Side-chain replacements in a nanobody against Cytospin-A

The target is Cytospin-A from Clupeocephala, possibly a single domain of it: QDGFNMLLRRHGGSKRNSLLRWCQSRTQGYKNIDITNFSSSWADGLAFCAVYHSYLPSHISYSTLAPENKRENLGLAFKTGEAVGIGRTLTVEEMLRADGPNWQRVLGYVESIYRHFEM

The starting nanobody, numbered sequentially along the chain like the target, is: QVQLVESGGGLVQAGGSLRLSCAASGLTSSIKAMGWFRQAPGKEREFVAAILRGGVTEYADSVKGRFTISRDNSKNTQYLQMNSLKPEDTAVYYCAASRRHQLRRLSAYAYWGQGTQVTVSS

Modelled complex:
């Protein structure tokens, strides 16, 4: 049985809302982070980097990252995840699309981060 | 059941080296991380180094560049190579194992060895 699904039932919230709260909790105190959704909040890559840094602080020098360096931030995050066995299911290009990233695909990737570290 | 036994501790002069070993038995595929923690007199137990099953490592800032964690899967043994030792490295060193991919968090480690004393004299 999926422990994440059991957590959702226990708290009475949707998978999306529970995962959003988790992201917010993991990134509390990180500069330039305001996670309110699974689309624009993740577009500059810093939210991914902050979540990864919270578990792997030696692999991401968060204090040197800037929100304008979107491609570099996204690349660093996806590389970090891949190194620990989290599938690279998002591309930098799709995150940087003019119409914004697909929230369902971002949600799926963030869920895979949660499952890796918390389950 | 998982059992962890440390060895290799001892007395060494500052600037010297030691290699700690942790022989593990009863490991299952559910063990995702192995680590080293240490506790000096009057202080809380603190993270030193850890390694995921896949080889990714994390180090405490105070030991990075001087200590190296490694694992020999054929012997179910992990090692902590400690170089350039300083008096502040004096502590009891503990081997630990976790069923989670969390490397640095003390509370994620369910299995602990008895500890081995490392004393670094000036």
């Amino acid at each position: 049985q999926d422990g994440f699904n059991m957590l959702l039932r226990r708290h009475g919230g949707s998978k999306r809302n529970s995962l959003l709260r988790w992201c917010q909790s993991r990134t509390q105190g990180y500069k330039n982070i305001d996670i309110t959704n699974f689309s624009s909040s993740w577009a500059d890559g810093l939210a991914f980097c902050a979540v990864y840094h919270s578990y792997l602080p030696s692999h991401i020098s968060y204090s040197t990252l800037a929100p304008e360096n979107k491609r570099e931030n996204l690349g660093l995050a996806f590389k970090t995840g891949e190194a620990v066995g989290i599938g690279r299911t998002l591309t930098v290009e799709e995150m940087l699309r003019a119409d914004g990233p697909n929230w369902q695909r971002v949600l799926g990737y963030v869920e895979s981060i949660y499952r890796h570290f918390e389950m | 059941q998982v059992q962890l036994v440390e060895s290799g501790g001892g007395l060494v002069q500052a600037g010297g080296s030691l290699r700690l070993s942790c022989a593990a038995s009863g490991l299952t595929s559910s063990i995702k991380a192995m680590g080293w923690f240490r506790q000096a007199p009057g202080k809380e137990r603190e993270f030193v180094a850890a390694i995921l099953r896949g080889g990714v490592t994390e180090y405490a800032d105070s030991v990075k560049g001087r200590f190296t964690i490694s694992r020999d899967n054929s012997k179910n043994t992990q090692y902590l190579q400690m170089n350039s030792l300083k008096p502040e490295d004096t502590a009891v060193y503990y081997c630990a194992a976790s069923r989670r991919h969390q490397l640095r968090r003390l509370s994620a480690y369910a299995y602990w060895g008895q500890g081995t004393q490392v004393t670094v004299s000036s």

Every structure and every verdict on binding here is a computed prediction, not a measurement.

The first candidate, R104→I in the nanobody's CDR3 loop, makes predicted binding much stronger. Both side chains rest against target P57, but isoleucine offers that nonpolar ring a compact hydrocarbon surface, which probably suits it better than a long, charged arginine. Binder R100 also gains a packing contact with target E118, already its salt-bridge partner. This candidate becomes the parent, the design on which further replacements are made.

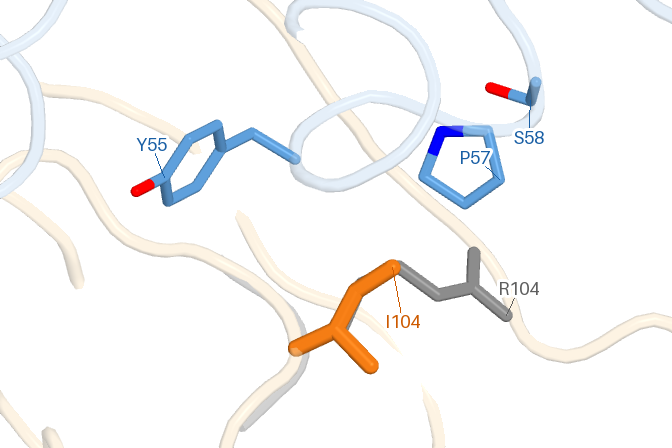
R104→I beside target Y55, P57 and S58, with the old side chain gray, the new one orange and target residues blue. Here and below, any dashes link polar atoms that lie close in one sampled model; the text follows the consensus of the predictions, so the two can differ.

Predicted engagement of the target by the R100→Q/I104→S variant wanes sharply. No reliable bound structure emerges, so any explanation rests on the parent's contacts. Glutamine cannot form the salt bridge to target E118, and serine offers little nonpolar surface to target P57. Either loss could be responsible, and neither replacement is kept.

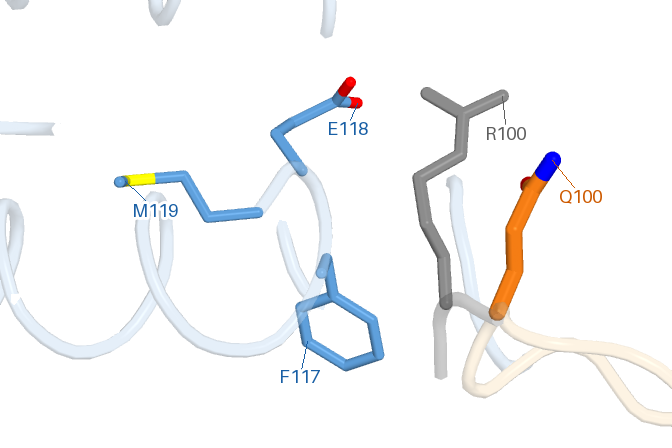
R100→Q with target F117, E118 and M119.

Scoring H101→W against the target places it far below the parent in predicted binding. Binder H101 lies against target H116 and hydrogen-bonds to its backbone, whereas the variant cannot be placed with confidence. The larger indole ring may not fit where histidine makes that bond. The parent stands.

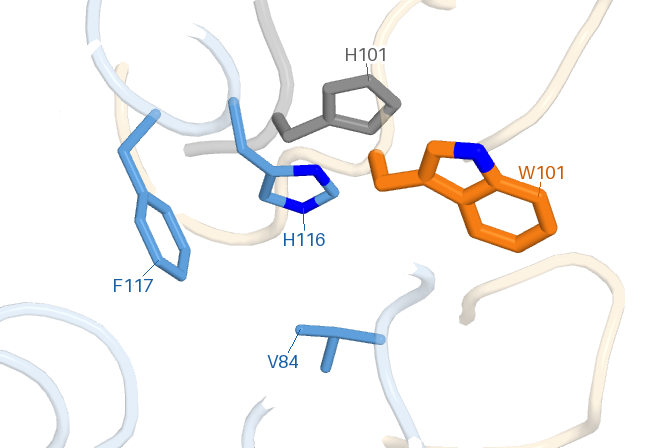
H101→W with target V84, H116 and F117.

The pair T57→Q/H101→S makes modelled binding weaker. Binder position 57, in CDR2, only grazes target S58 and H59 with either side chain. At position 101, serine still touches target H116 but loses the hydrogen bond to its backbone, perhaps because it is too short. That loss is a plausible cause, although the two replacements are not separated, and both are dropped.

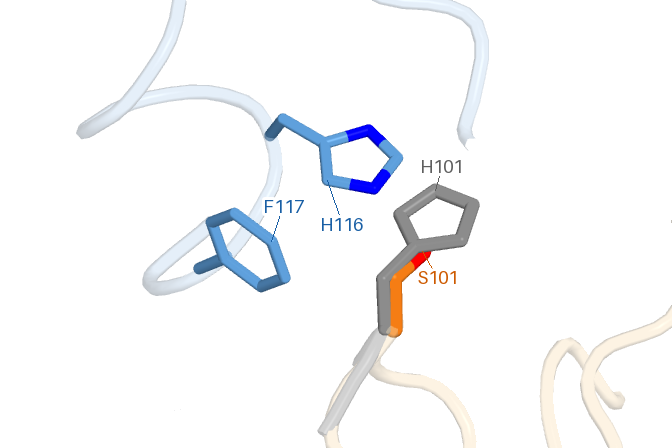
H101→S with target H116 and F117.

With L52→F in CDR2, expected engagement of the target wanes. Phenylalanine keeps the leucine's contact with target V84 and adds one with target L56, but binder R100 stops packing against target E118. The ring may shift the nanobody enough to disturb CDR3, so that a local gain carries a cost elsewhere. The parent retains L52.

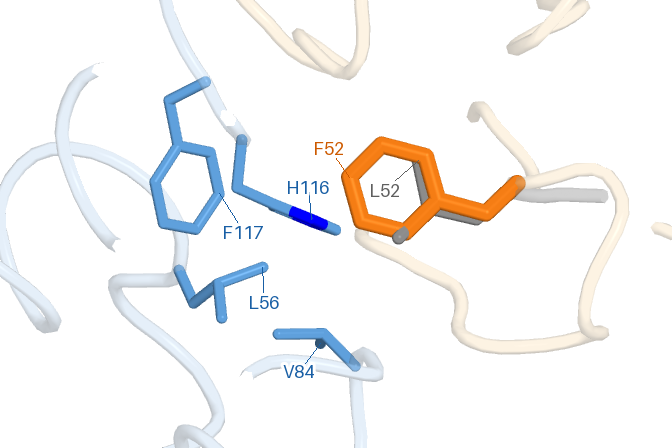
L52→F with target L56, V84, H116 and F117.

The prediction for E58→T/Q102→M places it far below the parent, with no dependable complex. In the parent, E58 lies along target L56, P57, S58 and H59, hydrogen-bonding to the last two and to the backbone of S58. Binder Q102 rests on target Y55 and hydrogen-bonds to target E118 and the F117 backbone. Threonine lacks glutamate's reach and methionine lacks glutamine's amide, so both polar networks may suffer. The pair is discarded.

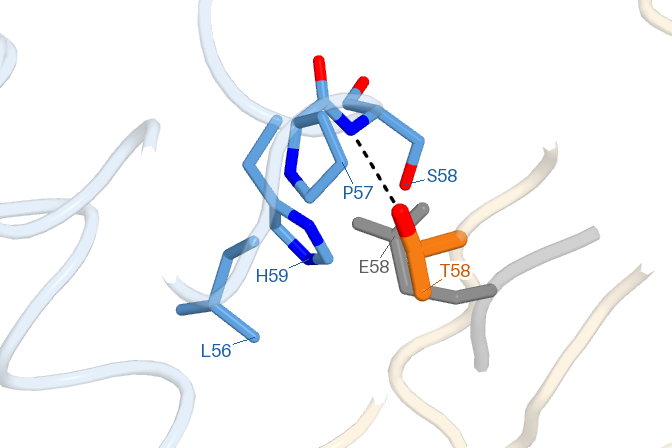
E58→T with target L56, P57, S58 and H59.

On its own, E58→L makes computed binding much weaker and is not kept. The variant has no trustworthy bound position. Leucine is close to glutamate in size, but its side chain cannot hydrogen-bond to target S58 or H59, which suggests that filling this space is not enough.

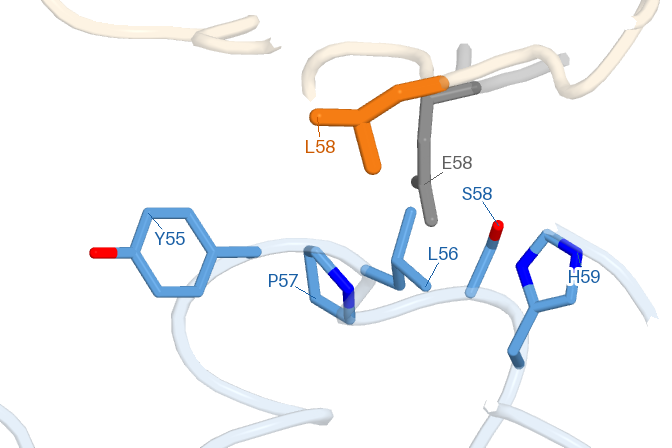
E58→L with target Y55, L56, P57, S58 and H59.

Modelled engagement by the V56→P/I104→V variant falls steeply, and its placement is uncertain. In the parent, V56 contacts target H59 and V84, while I104 meets target P57. Proline could distort the CDR2 backbone, and valine at 104 has one carbon fewer to offer. Their separate effects are unknown, and the parent is unchanged.

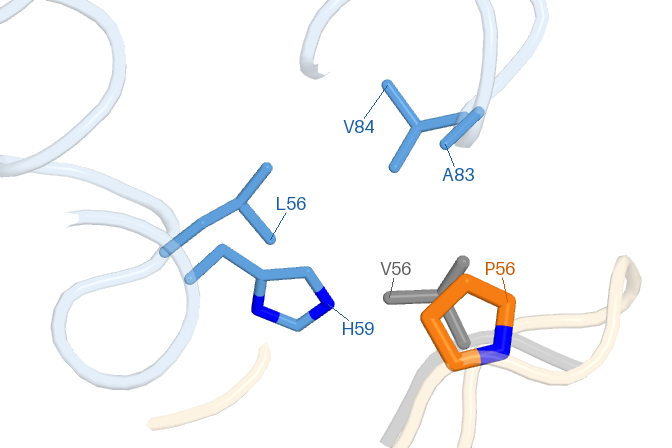
V56→P with target L56, H59, A83 and V84.

Scoring R100→L places it above the parent in predicted binding. Arginine's packing and salt bridge with target E118 give way to leucine packing against target M119. A salt bridge often yields little net energy because both charges must shed water, so a nonpolar contact with methionine may be worth more here. This candidate, carrying L100 and I104, is the new parent.

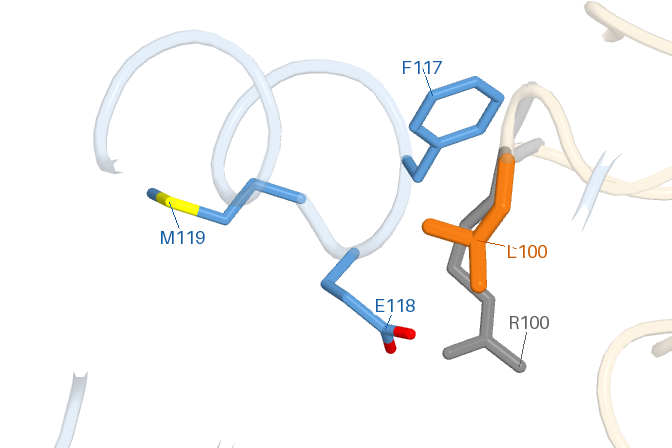
R100→L with target F117, E118 and M119.

The replacement Q102→Y makes predicted binding much weaker, leaving no convincing complex. Glutamine leans on target Y55 while hydrogen-bonding to target E118 and the F117 backbone. A rigid, larger tyrosine probably cannot reproduce that geometry, even with an aromatic neighbor available. Binder Q102 stays.

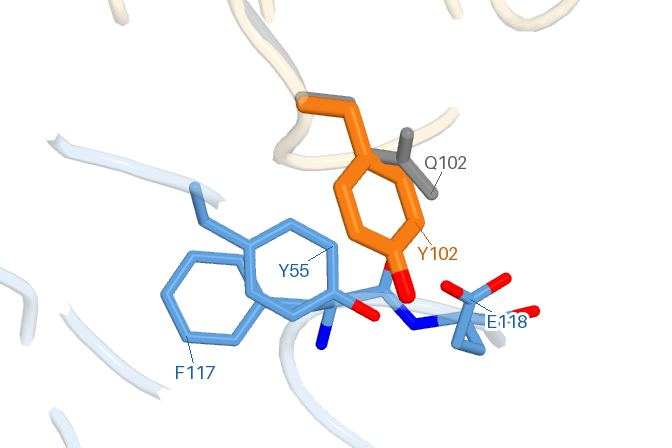
Q102→Y, laid onto the parent's pose, with target Y55, F117 and E118.

For L100→D/L103→F, computed engagement drops greatly, and no reliable arrangement is found. Aspartate would replace the nonpolar partner of target M119 with a negative charge near target E118. Phenylalanine enlarges a side chain that only brushes target L56. This candidate alone cannot distinguish the two effects, and it is set aside.

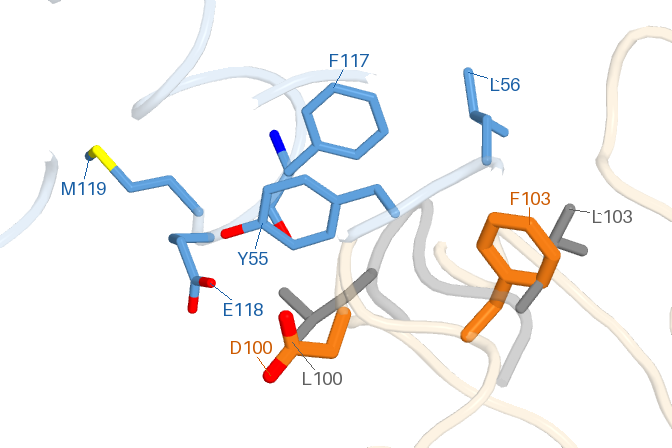
L100→D/L103→F, laid onto the parent's pose, with target Y55, L56, F117, E118 and M119.

Assessed alone, L103→F also ranks far below the parent in the predictions and lacks a credible bound structure. It is thus sufficient to account for the previous result, which leaves the effect of D100 unknown. The leucine's faint contact with target L56 does not explain so large a loss, though crowding or an altered loop shape is possible. The parent keeps L103.

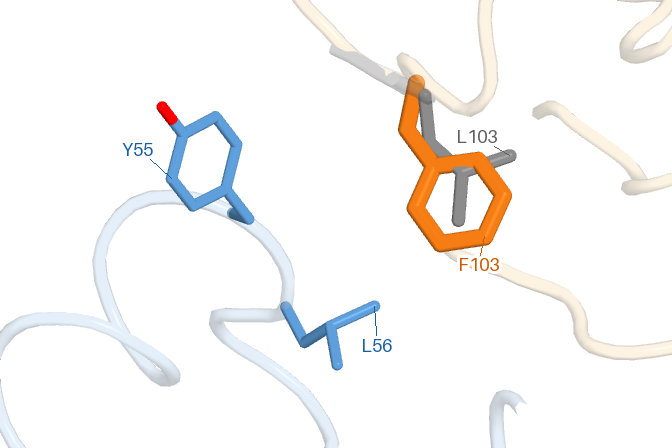
L103→F with target Y55 and L56.

The replacement V56→S makes expected binding much weaker, and the nanobody cannot be positioned reliably. Valine sits against target H59 and V84, and a small polar serine would presumably give up much of that nonpolar contact. Binder V56 is retained.

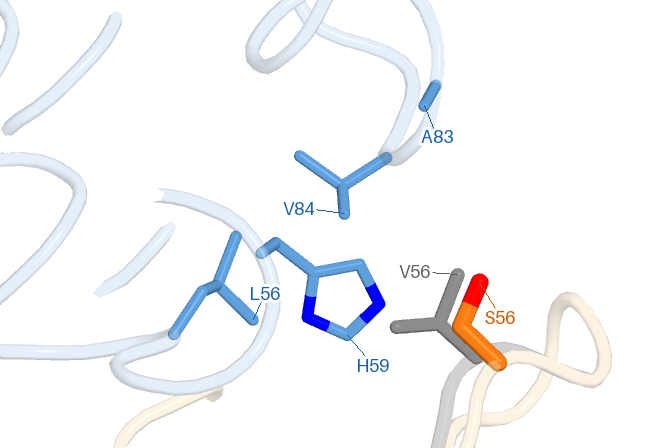
V56→S, laid onto the parent's pose, with target L56, H59, A83 and V84.

Predicted engagement by the E58→Q variant declines sharply, again without a dependable complex. Glutamine has nearly the shape of glutamate, but it is neutral and exchanges one hydrogen-bond acceptor for a donor. The bonds to target S58 and H59 therefore appear to rely on the carboxylate, and the parent keeps E58.

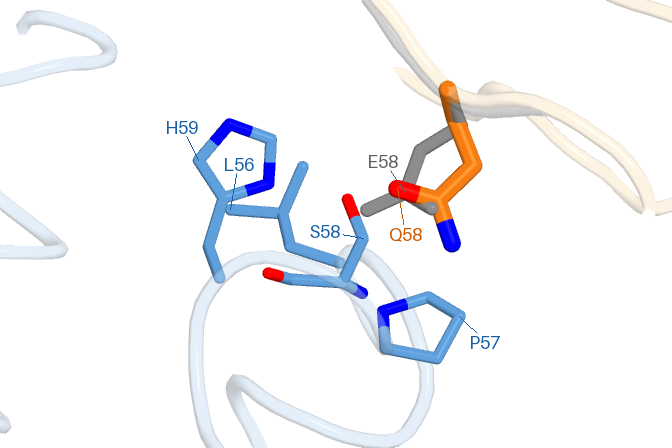
E58→Q, laid onto the parent's pose, with target L56, P57, S58 and H59.

Scoring T57→A/H101→N places it above the parent in modelled binding. Alanine, like threonine, only skims target S58 and H59. Asparagine preserves both the packing against target H116 and the hydrogen bond to its backbone, and adds contact with target F117. Its amide may supply the reach that serine lacks without the bulk of tryptophan, although neither replacement can be credited separately. Both pass into the new parent.

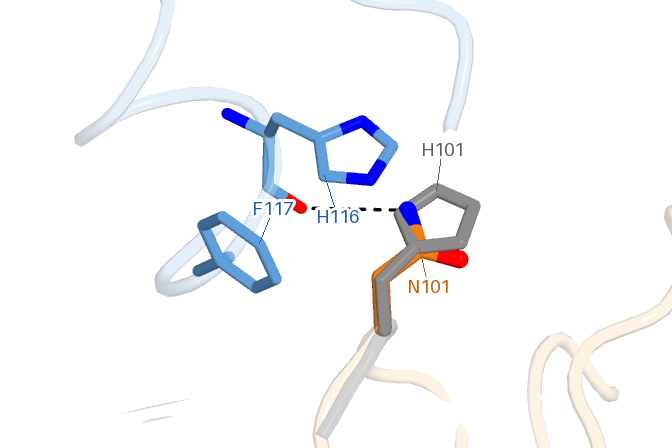
H101→N with target H116 and F117.

The pair A57→V/E58→D makes predicted binding much weaker and gives no reliable complex. Aspartate keeps the charge but is one methylene shorter, so it may fail to reach target S58 and H59. Valine adds a branched side chain at a position with little target contact and could also contribute. Neither is carried forward.

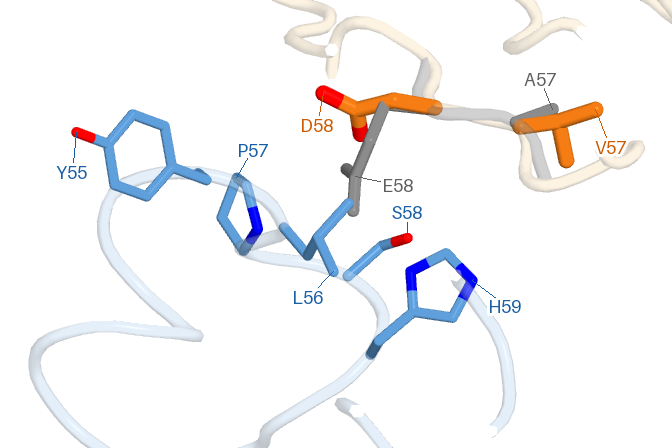
A57→V/E58→D, laid onto the parent's pose, with target Y55, L56, P57, S58 and H59.

The best design overall is T57→A/R100→L/H101→N/R104→I, which has a confidently modelled interface and is predicted to bind far better than the starting nanobody. Its sequence is: QVQLVESGGGLVQAGGSLRLSCAASGLTSSIKAMGWFRQAPGKEREFVAAILRGGVAEYADSVKGRFTISRDNSKNTQYLQMNSLKPEDTAVYYCAASRLNQLIRLSAYAYWGQGTQVTVSS

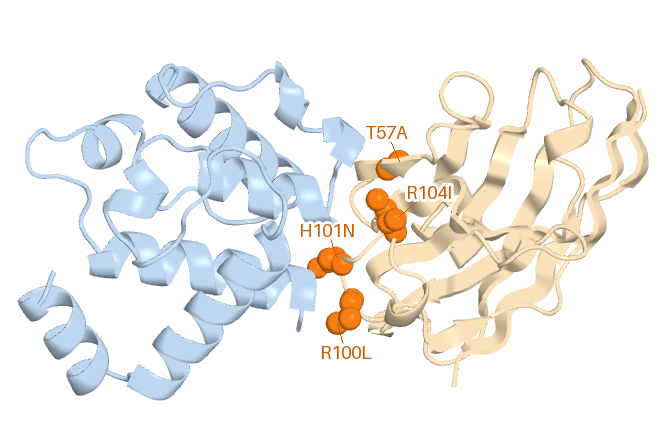
The whole final complex, with the target pale blue, the binder pale orange and side chains that differ from the start as orange spheres.

The predictions favor a binder that combines closely fitted hydrogen bonds with moderately sized nonpolar side chains. In CDR2, they favor glutamate at 58 against target residues 56 to 59, apparently for its charge and perhaps for its length. Beside it, binder L52 and V56 cover target V84, with V56 also meeting target H59. Alanine is acceptable at binder position 57.

In CDR3, the favored aliphatic residues are leucine at 100 against target M119 and isoleucine at 104 against target P57, each preferred over arginine. Position 101 appears to need a compact polar side chain that reaches the backbone of target H116, as asparagine and histidine do. Glutamine at 102 links target Y55, F117 and E118. Two other binder residues remain untested: K32 in CDR1 hydrogen-bonds to the backbone of target M119, and R105 lies near the like charge of target R26.

The predictions disfavor larger aromatic side chains at binder positions 52, 101, 102 and 103, a small polar residue at 56, and every tested departure from glutamate at 58.